# Fitting a minibinder to the Miro domain of Mitochondrial Rho GTPase 1

A surface that mixes hydrocarbon with charge poses a chemical problem: a binder must cover the greasy side chains without stranding their charged neighbours away from water or a partner. This site, on the Miro domain of *Yarrowia lipolytica* Mitochondrial Rho GTPase 1, set isoleucines and leucines among arginines, lysines and acidic residues.

Target sequence: NDVIRIVVCGDEGVGKSSLITSLIKDTYVPNIQKLLPPITIPKGFSSSPDAPLSTVIVDTQFSNSPAEAEHLHREIRQANVIWLVYSDHYSCERVSIFWLPYFRNLGVNLPIVLCANVFDDVDSWNSRDSERIISDEMIPILREFKEIESCIRVSAKLNHNINQAFYLCQKAVMH

Starting 64-residue binder: GPKPLDVFPRDLFLETYDEVTAEYRKEHGLEDESIPLTNEDKYDIGDEVIIRLKKIYAERGLLQ

Predicted starting complex, target first:
């Protein structure tokens, strides 16, 4: 396989499409469409020396619709790494209650980069709660789910750490 | 507290967290692991974990 396939997963509203758009544009873009078409990023986009392949980033939509569930399932099966996004307490809980068990139930054995997307302004980014990507709730989850390669805190709105999250996804595939 | 870290490699984080927690418990007479840690204990442990990870990242040239 000559191409890295990153599937971006997470509940609706956590900022998946915003993160992808911010990566491409290298700036925050408001009012974007939900569910972007797959996007190919040529090799050399990142300044990382360890990313020698082009990458396809696949946006997804989660719903209880059978057609959307089957499409999501197919995209996950074709991926090399999961970019799993959450943004608040509710979606963080869903990581452990739904998403991680769901991936295991599919039997895909993909590495996961767990991504906390901070929506708000500089003050929220600098708050003590926002400064900690890993709460006490996440310690047991990290111990149980070896699929999680790393955790990273990002902000599409502030354009913080987006390239780093992309790099971590590529790195997870190359190791 | 110390400035935040944004990136946490799973294995390194867990290893550091366990090491700091064990040291903290020894220093505070809490070696009996059935004794629950308070929220203040957890904040102190978290701050020390961040400090240690920053040193390791700097030594190894890792993403912070």
């Amino acid at each position: 396989n000559d191409v890295i396939r990153i599937v971006v997963c997470g509940d609706e509203g956590v900022g998946k499409s915003s993160l992808i758009t911010s990566l491409i544009k290298d700036t925050y873009v408001p009012n974007i469409q939900k569910l972007l078409p797959p996007i190919t990023i040529p090799k050399g986009f990142s300044s990382s020396p360890d990313a020698p392949l082009s990458t396809v980033i696949v946006d997804t939509q989660f719903s209880n619709s059978p057609a959307e569930a089957e499409h999501l399932h197919r995209e996950i099966r074709q991926a090399n790494v999961i970019w799993l996004v959450y943004s608040d307490h509710y979606s963080c809980e869903r990581v452990s209650i739904f998403w991680l068990p769901y991936f295991r139930n599919l039997g895909v054995n993909l590495p996961i980069v767990l991504c906390a997307n901070v929506f708000d302004d500089v003050d929220s980014w600098n708050s003590r709660d926002s400064e900690r990507i890993i709460s006490d709730e996440m310690i047991p989850i990290l111990r149980e789910f070896k699929e999680i390669e790393s955790c990273i805190r990002v902000s599409a709105k502030l354009n913080h750490n987006i390239n780093q999250a992309f790099y971590l996804c590529q790195k997870a595939v190359m190791h | 507290g110390p400035k935040p870290l944004d990136v946490f490699p799973r294995d390194l984080f867990l290893e550091t967290y366990d090491e700091v927690t064990a040291e903290y418990r020894k220093e505070h007479g809490l070696e009996d692991e059935s004794i629950p840690l308070t929220n203040e204990d957890k904040y102190d442990i978290g701050d020390e974990v961040i400090i240690r990870l920053k040193k390791i990242y700097a030594e190894r040239g890792l993403l912070q």

All structures and binding effects described here were predicted rather than measured. Every change was made in the binder, and each mutant was compared with the parent sequence, the best design up to that point.

## Mutant 1

With Y to D at position 17, K to R at position 42 and Y to K at position 43, the binder was predicted to bind far worse. Its Y17 had rested on target I139, K42 had paired with target D136, and Y43 had lain against target R128 and R132. Losing the aromatic rings may have mattered, but the mutant could not be placed reliably, and no change was tested alone.

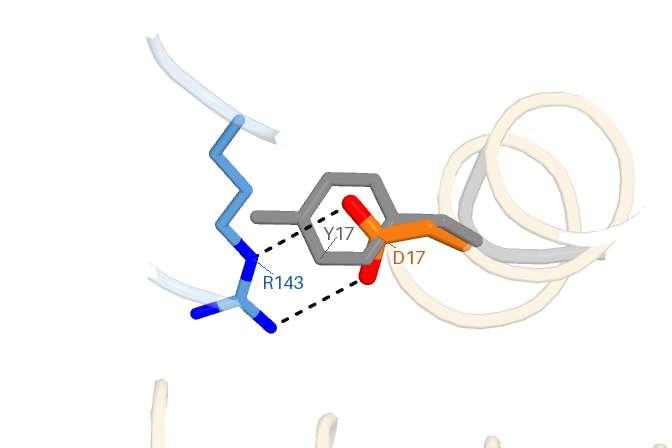
Y to D at position 17 near target R143, with the old binder laid onto the new pose (old side chain gray, new orange, target blue). The close-ups each come from a single predicted structure, whose polar contacts are dashed; only those that persist from model to model count as bonds in the text.

## Mutant 2

The mutant with P to W at position 4 and F to I at position 13 bound worse in the prediction. Binder loop residue 4 left target E131 for Y167 and L168. In the binder's first helix, I13 still met target I134 and L142 but exchanged I139 for C151. Either change could have been responsible.

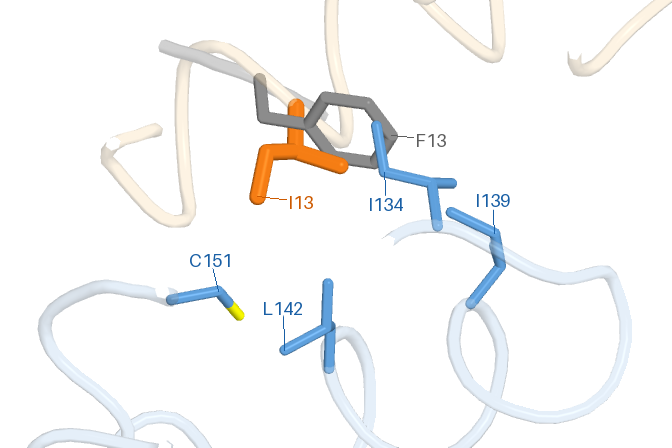
F to I at position 13, with target I134, I139, L142 and C151.

## Mutant 3

Between the parent sequence and the mutant with V to F at position 7, the better predicted binder was the mutant. This loop residue retained target I152 and L168 and now reached S150, suggesting that the ring covered the largely hydrophobic patch more fully. The change was carried forward.

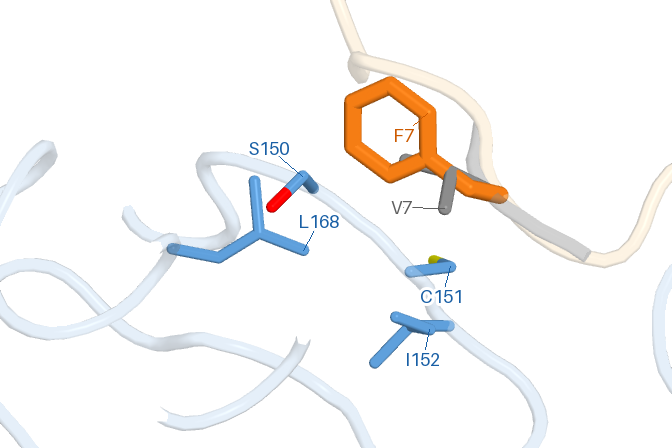
V to F at position 7, with target S150, C151, I152 and L168.

## Mutant 4

When D was changed to P at position 6, predicted binding became far worse. Binder D6 had formed a salt bridge with target R153 and a hydrogen bond with N161. Proline preserved only the backbone hydrogen bond to R153, so the missing carboxylate probably contributed to the loss.

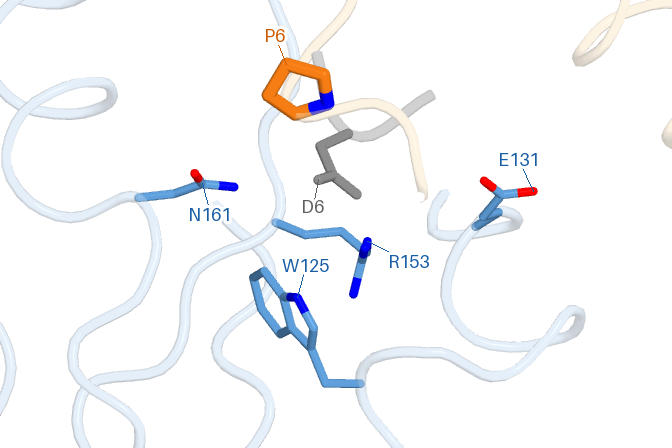
D to P at position 6, with target W125, E131, R153 and N161.

## Mutant 5

The mutant with N to D at position 39 and Y to N at position 43 was predicted to bind slightly better, and both changes were kept. Neither new residue, both in the binder's second helix, touched the target consistently, and the tyrosine's packing against target R132 disappeared. The contacts did not explain the gain.

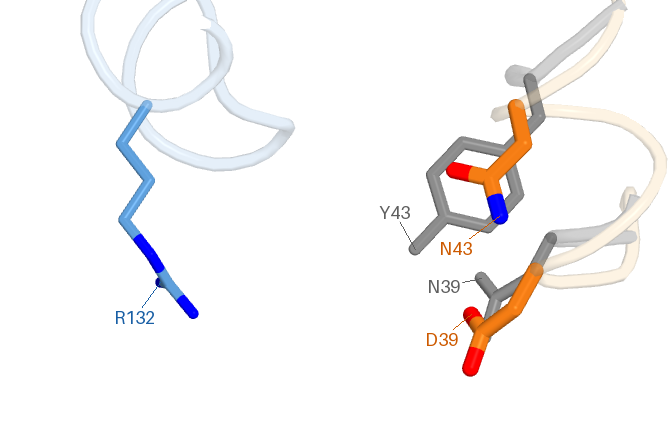
Y to N at position 43 and N to D at position 39, with target R132.

## Mutant 6

Between the parent sequence and the mutant with L to K at position 30 and G to W at position 46, neither was clearly the better predicted binder, so the parent stayed. Binder loop residue 30 made no lasting contact in either form. Unlike glycine, W46 reached from the second helix to target E131, R132 and I134, but binder K42 lost its salt bridge to target D136. Gains and losses may have cancelled.

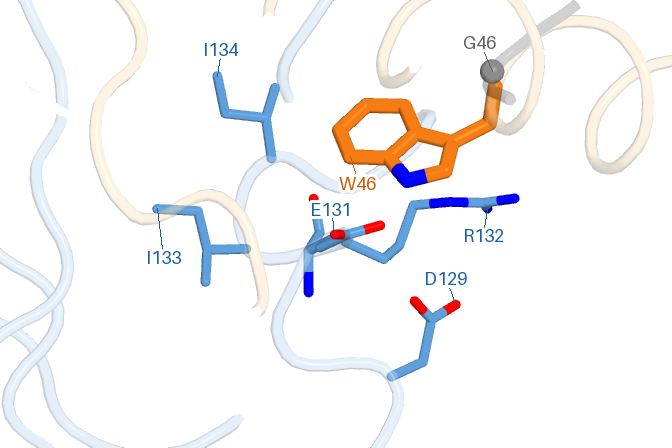
G to W at position 46, with target D129, E131, R132, I133 and I134.

## Mutant 7

With R to D at position 10, the binder was expected to bind far worse. From the first helix, R10 had stretched along target L142, K146 and I148 and hydrogen-bonded to the backbone of L142, R143 and E149. The mutant had no trustworthy placement. Aspartate's side chain is short and donates no hydrogen bonds, so it probably could not take over that role.

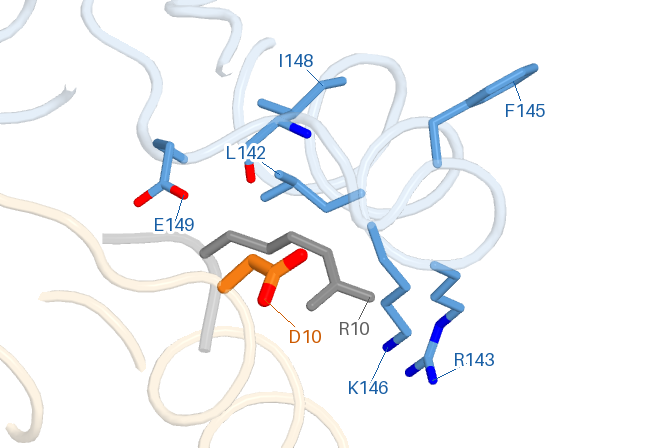
R to D at position 10, with target L142, R143, K146, I148 and E149.

## Mutant 8

The mutant with P to T at position 9 showed better computed binding and became the parent sequence. Both residues only grazed target E149 and S150, while binder F7 and F8 lost contact with target L168 and I134, respectively. Removing proline may have relaxed the loop, but the contacts offered no explanation.

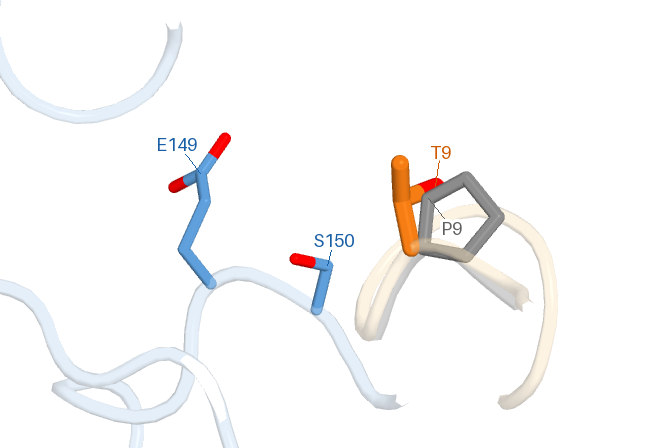
P to T at position 9, with target E149 and S150.

## Mutant 9

Of the parent sequence and the mutant with G to W at position 46, the mutant was predicted to bind better, and it was kept. Where glycine had offered no side chain, the indole lay against target R132, I134 and I139 and hydrogen-bonded to D136. This apparently outweighed losing the salt bridge from binder K42 to target D136. Mutant 6 had carried K30 and P9, either of which might have masked the benefit.

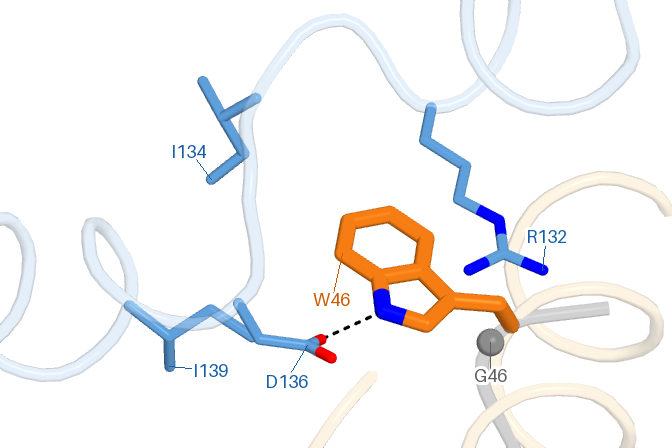
G to W at position 46, with target R132, I134, D136 and I139.

## Mutant 10

When D to P at position 6 was combined with T to F at position 9, modelled binding became slightly worse. Proline again gave up the salt bridge to target R153 and the hydrogen bond to N161. Binder F9 reached target L168 and K171, which threonine had not, perhaps repaying part of that cost.

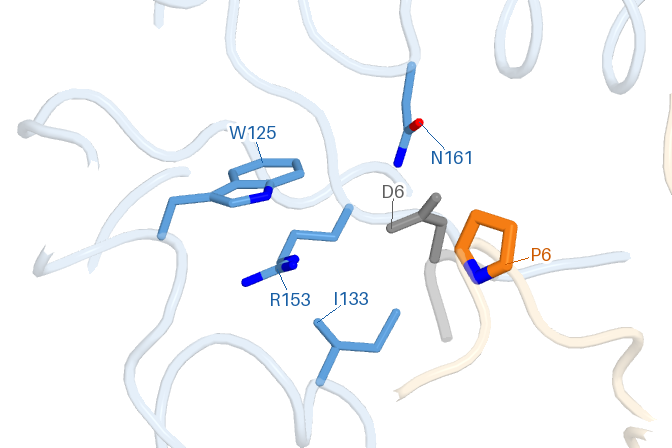
D to P at position 6, with target W125, I133, R153 and N161.

## Mutant 11

The mutant with N to D at position 43 was predicted to bind about as well as the parent sequence and was not kept. In this parent, binder N43 touched target R128 and hydrogen-bonded to R132. Aspartate replaced these contacts with a salt bridge to R132, apparently an even trade.

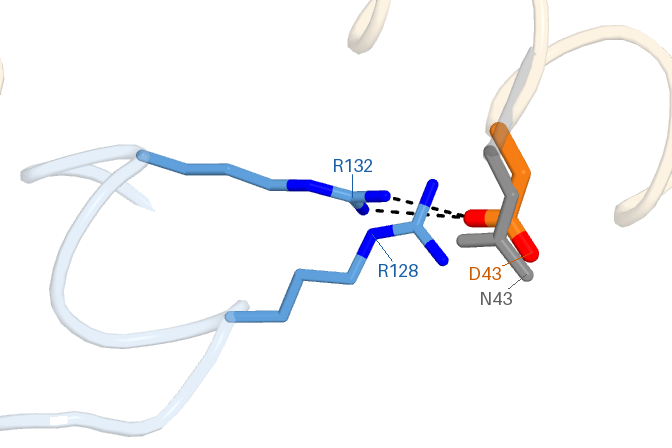
N to D at position 43, with target R128 and R132.

## Mutant 12

Between the parent sequence and the mutant with Y to M at position 17, D to Y at position 47 and Q to W at position 64, the better predicted binder was the parent. Binder M17 only brushed target I139, where tyrosine had packed. Binder Y47 swapped a salt bridge with target R128 for hydrogen bonds to R128 and E131. The binder's last residue gained contact with target Q164, Y167 and L168, but the combination still fell short, with no single cause isolated.

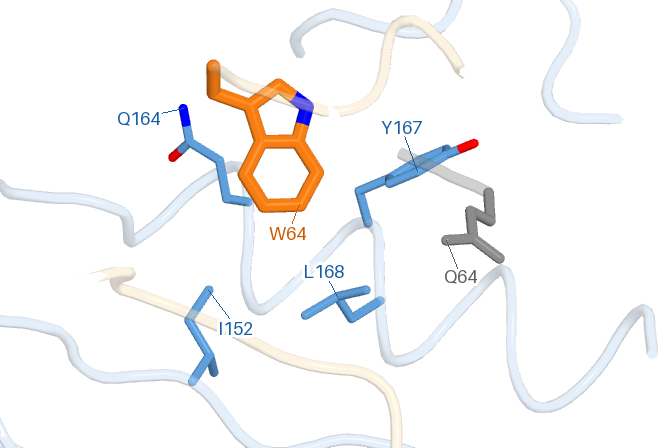
Q to W at position 64, with target I152, Q164, Y167 and L168 and the old binder laid onto the new pose.

## Mutant 13

With D to P at position 6 alone, the binder was predicted to bind worse. Proline made a backbone hydrogen bond with target N161 but lost both the salt bridge and the backbone pairing with R153. The milder loss in mutant 10 suggested that binder F9 had helped there.

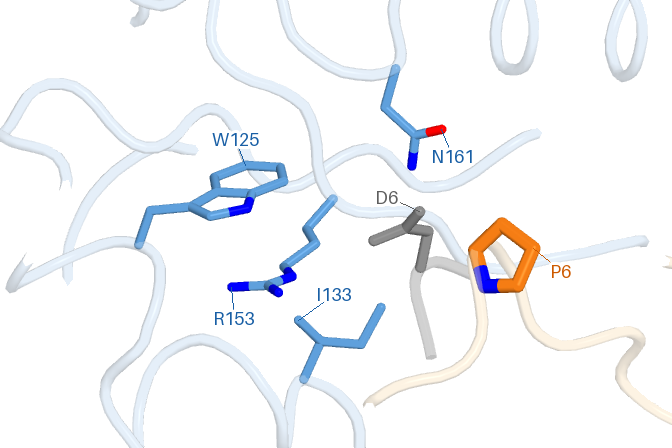
D to P at position 6, with target W125, I133, R153 and N161.

## Mutant 14

The mutant with D to P at position 6, T to F at position 9 and F to L at position 13 bound slightly better in the prediction, and all three changes were carried forward. Binder P6 lost target R153, while F9 met target L168 and K171 and binder F7 gained target Y167. Binder L13 kept target I139 but released I134 and L142. Only this leucine distinguished the sequence from mutant 10, so it appeared to tip the balance, perhaps by letting the neighbouring loop settle differently.

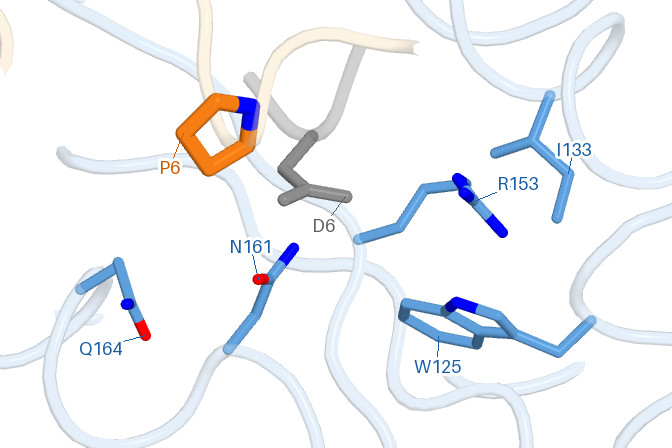
D to P at position 6, with target W125, I133, R153, N161 and Q164.

## Mutant 15

Of the parent sequence and the mutant with F to V at position 7 and N to F at position 43, neither was predicted to bind clearly better, so the parent stayed. Binder V7 no longer reached target I152 or Y167. Binder F43 lay against target R128 and R132 without asparagine's hydrogen bond. Given mutant 3, a loss at position 7 may have been offset at position 43.

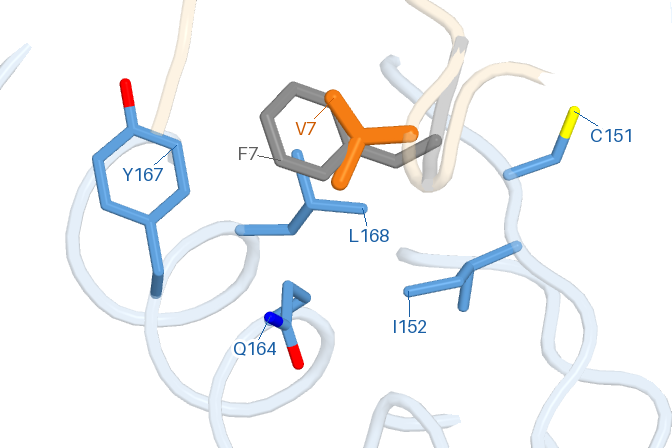
F to V at position 7, with target C151, I152, Q164, Y167 and L168.

## Mutant 16

When E was changed to P at position 31, predicted binding stayed about the same, and the change was not kept. Neither residue in this binder loop engaged the target steadily, which probably explained the tolerance.

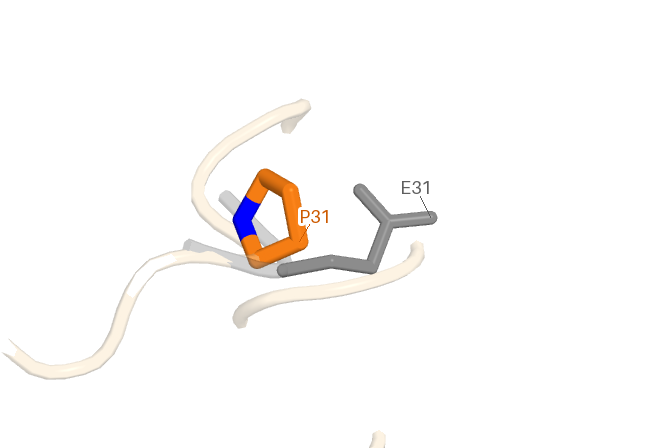
E to P at position 31, with no target residue close enough to draw.

## The final design and what the target wanted

Mutant 14 was the best overall, with a confidently modelled interface and far better predicted binding than the start. It differed from the starting binder in carrying P6, F7, F9, L13, D39, N43 and W46.

Final sequence: GPKPLPFFFRDLLLETYDEVTAEYRKEHGLEDESIPLTDEDKNDIWDEVIIRLKKIYAERGLLQ

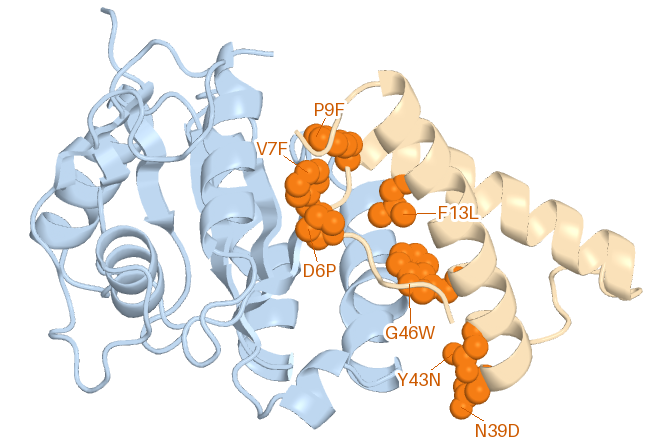
The final complex, with the target pale blue, the binder pale orange and side chains that differ from the start as orange spheres.

The predictions favored aromatic cover for the target's hydrophobic patches: binder F7 over target I152 and L168, binder W46 beside target I134 and, alongside binder P6, F9 against target L168 and K171. They also favored arginine at position 10, reaching the target backbone near L142, and leucine at position 13 in the company of P6 and F9.

Binder F8 paired with the backbone of target C151, binder L14 and Y17 covered target I139, and binder D18 and D47 formed salt bridges with target R143 and R128, respectively. None was changed alone, so their importance remained an inference. Position 43 appeared to accept varied side chains.

The predictions argued against aspartate at position 10, against both combinations that removed binder Y17, and against replacing binder D6 with proline by itself. That proline came out ahead only with F9 and L13, so the predicted worth of a change depended on its neighbours.